User: The target is the damage-inducible protein DinB from the Bacteroidota/Chlorobiota group: MATEYFSRLYTYDNHVNRQVLAQLRQLGTVGEQSRNVFSHLLQAKKLWMWRMRGEDYRTLIVWPELSWEECELLIEENEQDWTKFIAGLDDVALDHEVAYTNSKGNQFSSPIREILTHVLIHGGYHRGQIASAVRRGGAEPLLTDYIAWTRGEV

The starting binder is a nanobody, numbered sequentially along its chain: QVQLQQSGGGLVQAGGSLRLSCAASGRTSRINSMGWFRQAPGKEREFVGGIILGGDYTTYADSVRGRFTISRDDAKATVYLQMNSLKPEDTAVYYCATAYYYGLKNFEDYVDIWGQGTQVTVSS

Folding the sequences together gives this model.
Amino acid sequence: MATEYFSRLYTYDNHVNRQVLAQLRQLGTVGEQSRNVFSHLLQAKKLWMWRMRGEDYRTLIVWPELSWEECELLIEENEQDWTKFIAGLDDVALDHEVAYTNSKGNQFSSPIREILTHVLIHGGYHRGQIASAVRRGGAEPLLTDYIAWTRGEV
Amino acid sequence: QVQLQQSGGGLVQAGGSLRLSCAASGRTSRINSMGWFRQAPGKEREFVGGIILGGDYTTYADSVRGRFTISRDDAKATVYLQMNSLKPEDTAVYYCATAYYYGLKNFEDYVDIWGQGTQVTVSS
Repeated sequence: MATEYFSRLYTYDNHVNRQVLAQLRQLGTVGEQSRNVFSHLLQAKKLWMWRMRGEDYRTLIVWPELSWEECELLIEENEQDWTKFIAGLDDVALDHEVAYTNSKGNQFSSPIREILTHVLIHGGYHRGQIASAVRRGGAEPLLTDYIAWTRGEV
Repeated sequence: QVQLQQSGGGLVQAGGSLRLSCAASGRTSRINSMGWFRQAPGKEREFVGGIILGGDYTTYADSVRGRFTISRDDAKATVYLQMNSLKPEDTAVYYCATAYYYGLKNFEDYVDIWGQGTQVTVSS
């Protein structure tokens, strides 16, 4: 089942976001340099959930100034919302198109399958930026490779 | 923000037909799935069937498959339940329901708004 596969991928995504939060909090000033990007990563996931549910997502600040505590709460909120959303999907709904606007006001429509995939890739993109910043700051970034997770190594 | 108005129902002899209507008003852009439930006296509410709006995706409980059909009229923001070959066992209060999410799996857990209910009575 395609929806079952997405449930697995989102389990991975939730797991590595928690691990990254824990590392950034421990790294002091080095971790603080990435708080903006990490906040955005989490907020973008909420933005897509609100687009999917028809919420007033235009009120969301895409690059919020979140505390570490607020980041933790947002990880929990996102996990609950996306787990429930994916659990309720029928496979036939994956091709249903969701209409939305971007931050510039342009109108788009995308299949749910592509939105689910985008959220995962977008997370990976920003975790890559965070890993680079952690290394530049003199620390060893966490391993967050999906394939390593499938082997139980992360 | 969303209101549901049900109509149809009533008394019919076994073997007969009825059509139930569920008209949505208000902020209907949030509605992505609609469905029908029924509750017979002394029994738990059960799923009858549903539709994912924006496509022609429908599903039905086994007890009504082949006898009941869900359709819609977008101009009227209305969903219909056509009930054919009715049996006394179909006697119940029928509720329409709507949800934000795009699916019918475990639909009751996702319902946001319930209709007021309409009585269907099938005499033997």

Where is the site?

Reply: It spans target helices and loops around Met49 to Asp56 and Asp81 to Val98, plus Ile112. All structures and outcomes here are computed, not measured. Each candidate changes the binder and is compared with the reference, the best design so far.

User: True or false: alanine in place of Gly103, in CDR3, would boost predicted affinity.

Reply: True, predicted affinity rises, making this the reference. The starting binder has no reliable pose, whereas Ala103 grazes target Gly88. Alanine may stiffen the loop.

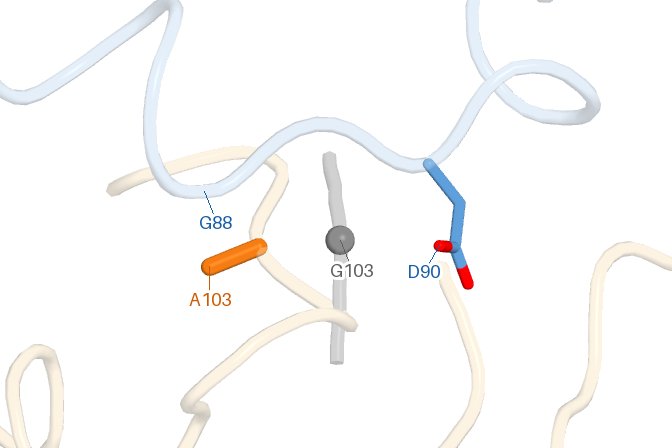
Alanine in place of Gly103 near Gly88 and Asp90, with old side chains gray, new ones orange and target residues blue. Only one of the repeated predictions is pictured each time, with dashes for its possible hydrogen bonds; the text counts only contacts that most of the models share.

User: Is alanine in place of Gly54, in CDR2, a gain-of-affinity substitution?

Reply: No, it sharply reduces predicted affinity. Glycine only brushes target His96, yet with alanine no convincing pose remains. The loop may need a bend that only glycine makes easily.

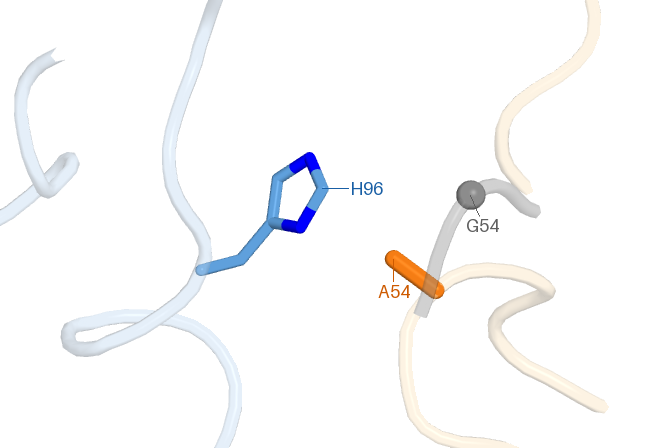
Alanine in place of Gly54, with target His96.

User: Should alanine in place of Ile52, also in CDR2, be considered a gain-of-binding variant?

Reply: No, modelled binding falls steeply. Isoleucine rests against target Ala93 and His96, while alanine leaves the pose uncertain, probably because it cannot fill that space.

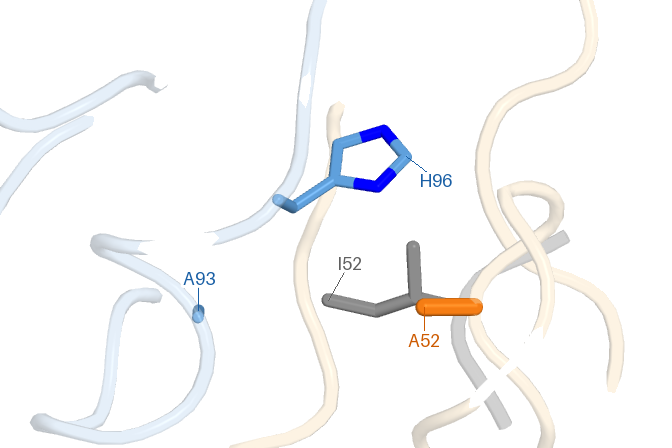
Alanine in place of Ile52, with target Ala93 and His96.

User: Is threonine in place of Leu53, with serine in place of Tyr100, an upgrade?

Reply: Yes, a large predicted upgrade, and the new reference. Position 53 skims target His96 either way, but Ser100 hydrogen-bonds to target Arg53, which tyrosine hardly reached. Binder Tyr102 also bonds to the target's Met52 backbone, and binder Lys105 meets Asp90. A smaller residue may let CDR3 settle closer, though neither change can be credited alone.

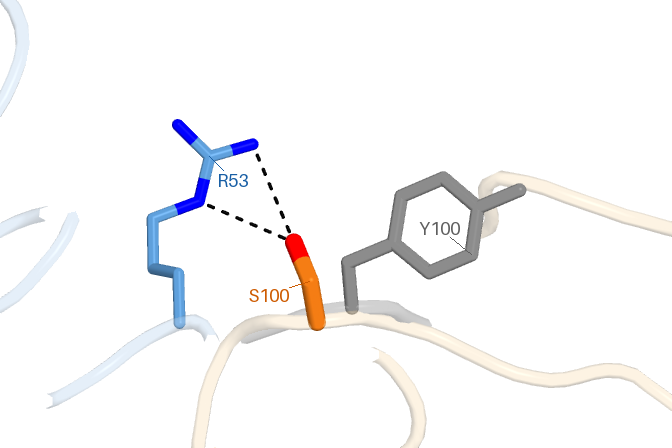
Serine in place of Tyr100, with target Arg53.

User: True or false: valine in place of Ile52, with lysine in place of Ser100, would boost affinity.

Reply: False; computed affinity drops. Valine keeps the contact with target His96. Lysine trades the hydrogen bond to target Arg53 for packing and a salt bridge with Glu55, while binder Leu104 loses its hold on Gly88 and Asp90. Either change could be responsible.

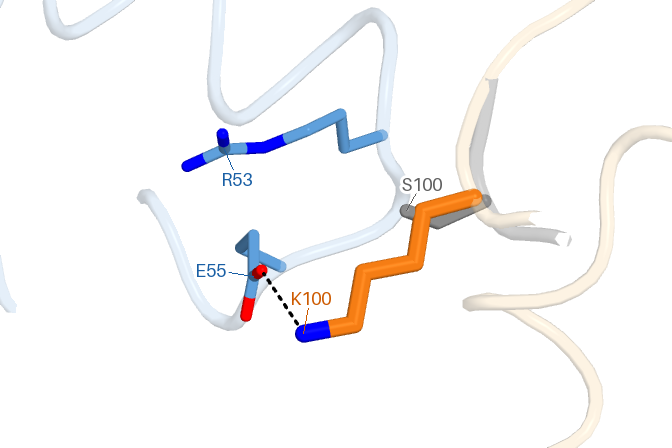
Lysine in place of Ser100, with target Arg53 and Glu55.

User: Is phenylalanine in place of Leu104 a gain-of-affinity substitution?

Reply: No, predicted affinity is about unchanged. Packing against target Asp90 goes, but the backbone hydrogen bond to Gly88, which needs no particular side chain, survives.

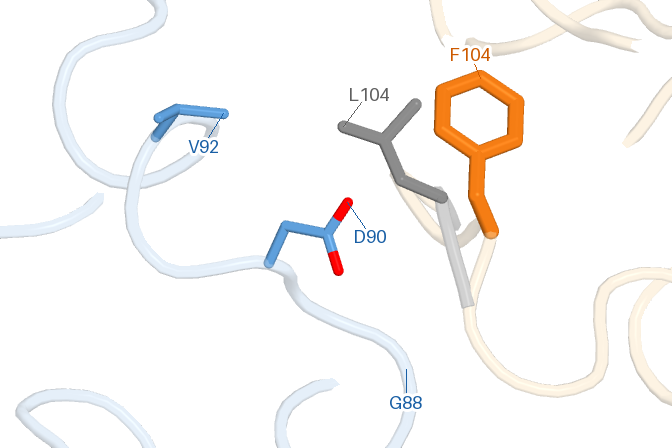
Phenylalanine in place of Leu104, with target Gly88, Asp90 and Val92.

User: Should asparagine in place of Gly55 be considered a gain-of-binding variant?

Reply: No, modelled binding is neutral. Asparagine turns a glancing contact with target His96 into a hydrogen bond, but binder Tyr57 leaves His96 and Tyr102 leaves Val98, perhaps cancelling the benefit.

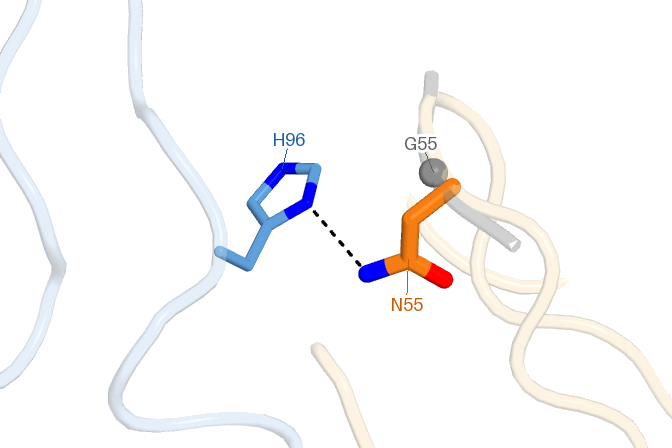
Asparagine in place of Gly55, with target His96.

User: Is arginine in place of Gly55 an upgrade?

Reply: No, more of a predicted sidegrade. Arginine merely grazes target Val92, Asp95 and His96, forming no salt bridge, so its charge seems to go unused.

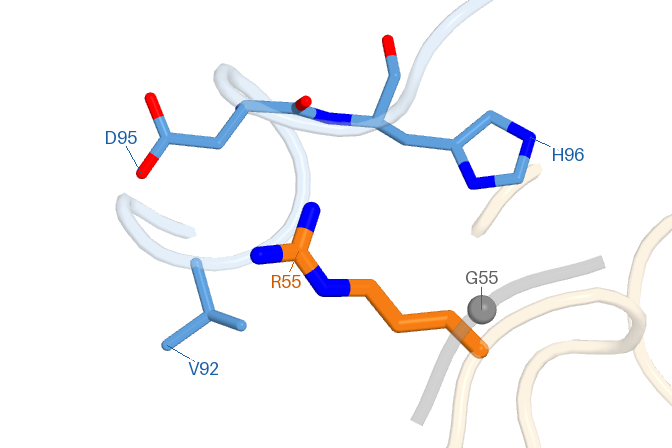
Arginine in place of Gly55, with target Val92, Asp95 and His96.

User: True or false: tryptophan in place of Tyr110, in CDR3, would boost affinity.

Reply: False; predicted affinity goes down. Tyrosine packs against target Lys84 and Gly88 and hydrogen-bonds to their backbone. Tryptophan keeps the packing and adds Ala87, but loses the bonds, suggesting that the hydroxyl matters more than ring size.

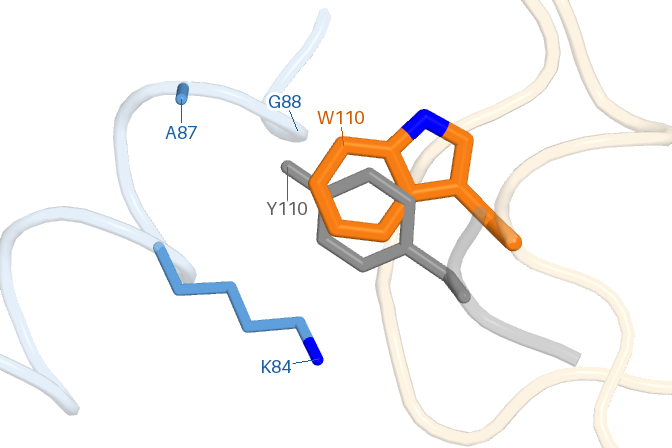
Tryptophan in place of Tyr110, with target Lys84, Ala87 and Gly88.

User: Is phenylalanine in place of Tyr57, in CDR2, a gain-of-affinity substitution?

Reply: No, computed affinity holds roughly steady. The ring moves from target Val92, Ala93 and His96 to Asp90 and Val92. This hydroxyl appears dispensable in the current reference.

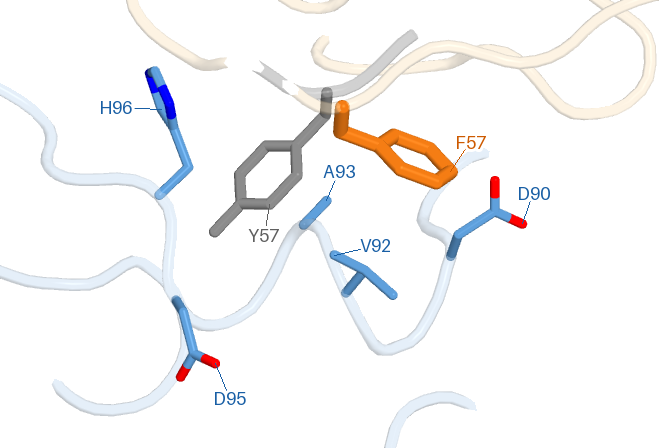
Phenylalanine in place of Tyr57, with target Asp90, Val92, Ala93 and His96.

User: Should alanine in place of Thr53 be considered a gain-of-binding variant?

Reply: No, predicted binding is neutral. Both residues just brush target His96, so the threonine side chain probably contributes little.

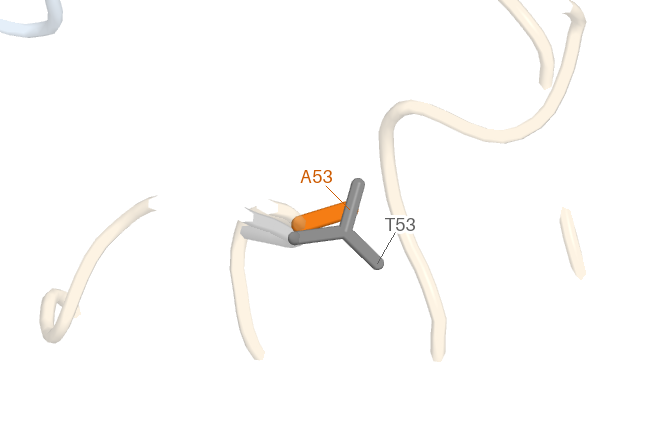
Alanine in place of Thr53, with no target residue close enough to draw.

User: Is isoleucine in place of Leu104 an upgrade?

Reply: Yes, a predicted upgrade, which becomes the reference. Like leucine, isoleucine bonds to target Gly88 through its backbone and lies against Asp90. Binder Tyr57 gains a hydrogen bond to Asp90, but it does so in neutral candidates too, so the contacts don't explain the improvement.

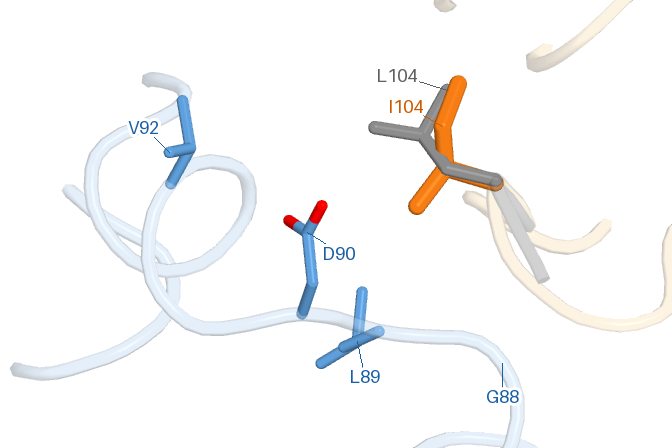
Isoleucine in place of Leu104, with target Gly88, Leu89, Asp90 and Val92.

User: True or false: valine in place of Tyr57, with leucine in place of Ala103, would boost affinity.

Reply: False; modelled affinity plunges. Tyrosine covered target Asp90, Val92 and Ala93, whereas valine scarcely reaches Val92. Leucine presses on target Gly88, and binder Ile104 and Lys105 lose their backbone bonds to it. The missing ring, crowding at 103, or both could be the cause.

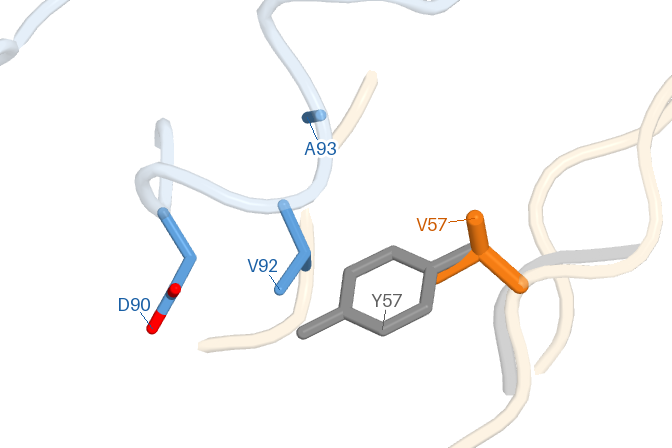
Valine in place of Tyr57, with target Asp90, Val92 and Ala93.

User: Is glutamate in place of Tyr101 a gain-of-affinity substitution?

Reply: No, it greatly reduces predicted affinity. Tyrosine hydrogen-bonds to target Arg53 and nestles against Arg53, Lys84 and Phe85. Glutamate offers only a salt bridge to Arg53, and binder Ser100 loses its bond there. Charge pairing apparently cannot replace the ring's packing.

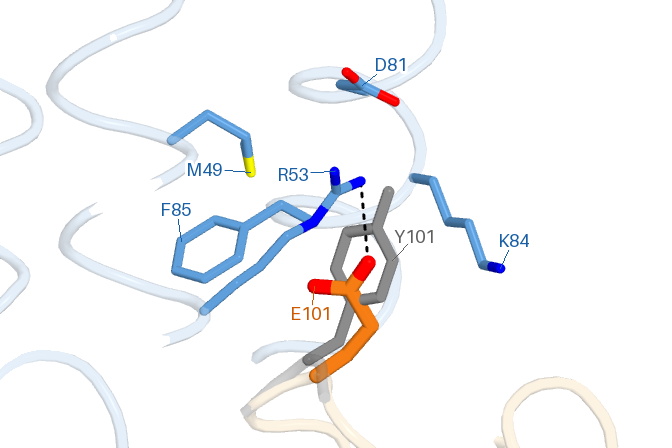
Glutamate in place of Tyr101, with target Arg53, Lys84 and Phe85.

User: Should glutamine in place of Ile52 be considered a gain-of-binding variant?

Reply: No, it is predicted to lose binding. Isoleucine's packing against target His96 gives way to faint contacts with Asp90 and Ala93. As with alanine, the loss suggests this spot needs hydrophobic bulk.

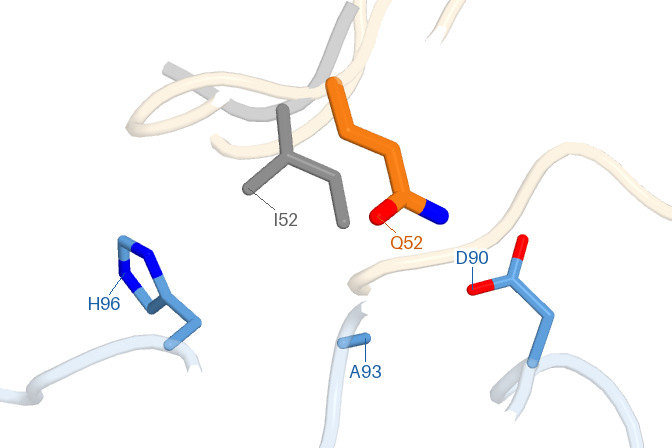
Glutamine in place of Ile52, with target Asp90, Ala93 and His96.

User: Is glutamate in place of Asp109 an upgrade?

Reply: No, a predicted sidegrade. Both acids sit at the fringe of target Lys84, and the longer one still forms no salt bridge.

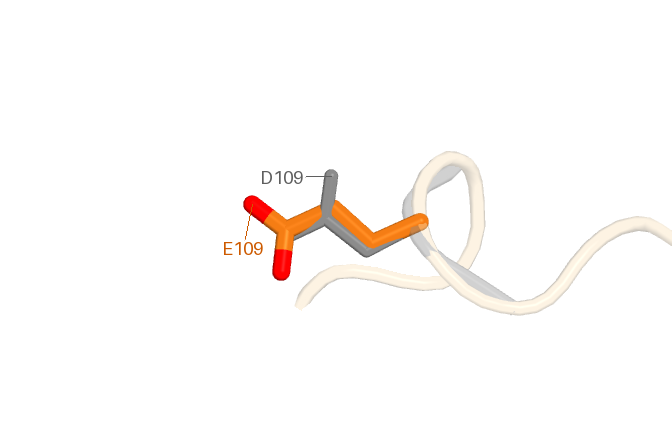
Glutamate in place of Asp109, with no target residue close enough to draw.

User: True or false: lysine in place of Ser100, with aspartate in place of Tyr102, would boost affinity.

Reply: False; computed affinity falls sharply, and no dependable pose remains. Serine bonded to target Arg53, while tyrosine lay against Met52, His96, Val98 and Ile112. Aspartate likely suits that mostly hydrophobic patch poorly, but Lys100 also appeared in an earlier setback, so the blame can't be divided.

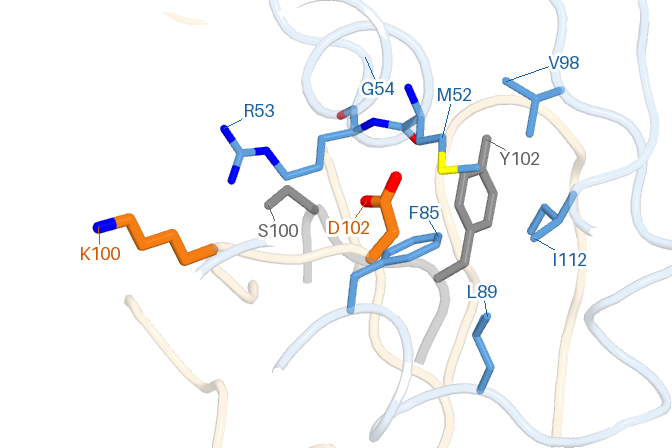
Aspartate in place of Tyr102 and lysine in place of Ser100, with target Met52, Arg53, Val98 and Ile112.

User: Is valine in place of Gly55 a gain-of-affinity substitution?

Reply: No, it reduces predicted affinity. Valine sits more firmly on target His96, but binder Tyr57 loses packing with Ala93, and Lys105 with Gly88. Since asparagine and arginine were tolerated in the previous reference, valine's branching near the backbone may strain the loop.

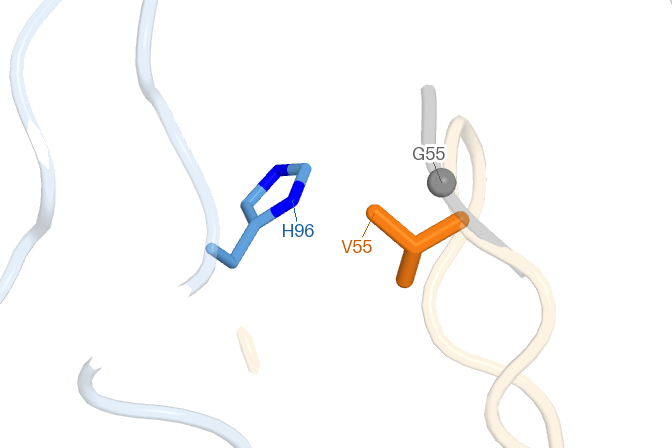
Valine in place of Gly55, with target His96.

User: Which design comes out best?

Reply: The one carrying Thr53, Ser100, Ala103 and Ile104, with a confidently modelled interface and far better predicted binding than the start: QVQLQQSGGGLVQAGGSLRLSCAASGRTSRINSMGWFRQAPGKEREFVGGIITGGDYTTYADSVRGRFTISRDDAKATVYLQMNSLKPEDTAVYYCATASYYAIKNFEDYVDIWGQGTQVTVSS

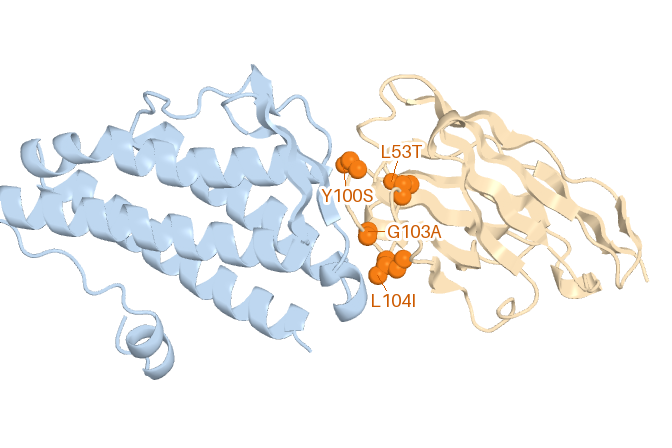
The final complex, with the target pale blue, the binder pale orange and changed side chains as orange spheres.

User: What does this target want from a binder?

Reply: The predictions favor an interface carried mainly by CDR3. Tyr101 lies against target Arg53, Lys84 and Phe85, Tyr102 covers the patch around Met52 and Val98, and Tyr110 bonds to the Lys84 and Gly88 backbone. They also favor small, polar serine at binder position 100, alanine at 103 and isoleucine at 104, with the backbone of 104 and 105 bonding to target Gly88.

In CDR2, they favor isoleucine at 52 against target His96, glycine at 54 and probably a ring at 57. CDR1 adds polar contacts, including binder Arg30 with target Glu55, though no candidate probes them.

They argue against trading the CDR3 tyrosines for acids or Tyr110 for tryptophan, a small or polar residue at 52, alanine at 54, valine at 55 and, less certainly, lysine at 100. A new salt bridge or hydrogen bond is not expected to help when existing packing is lost.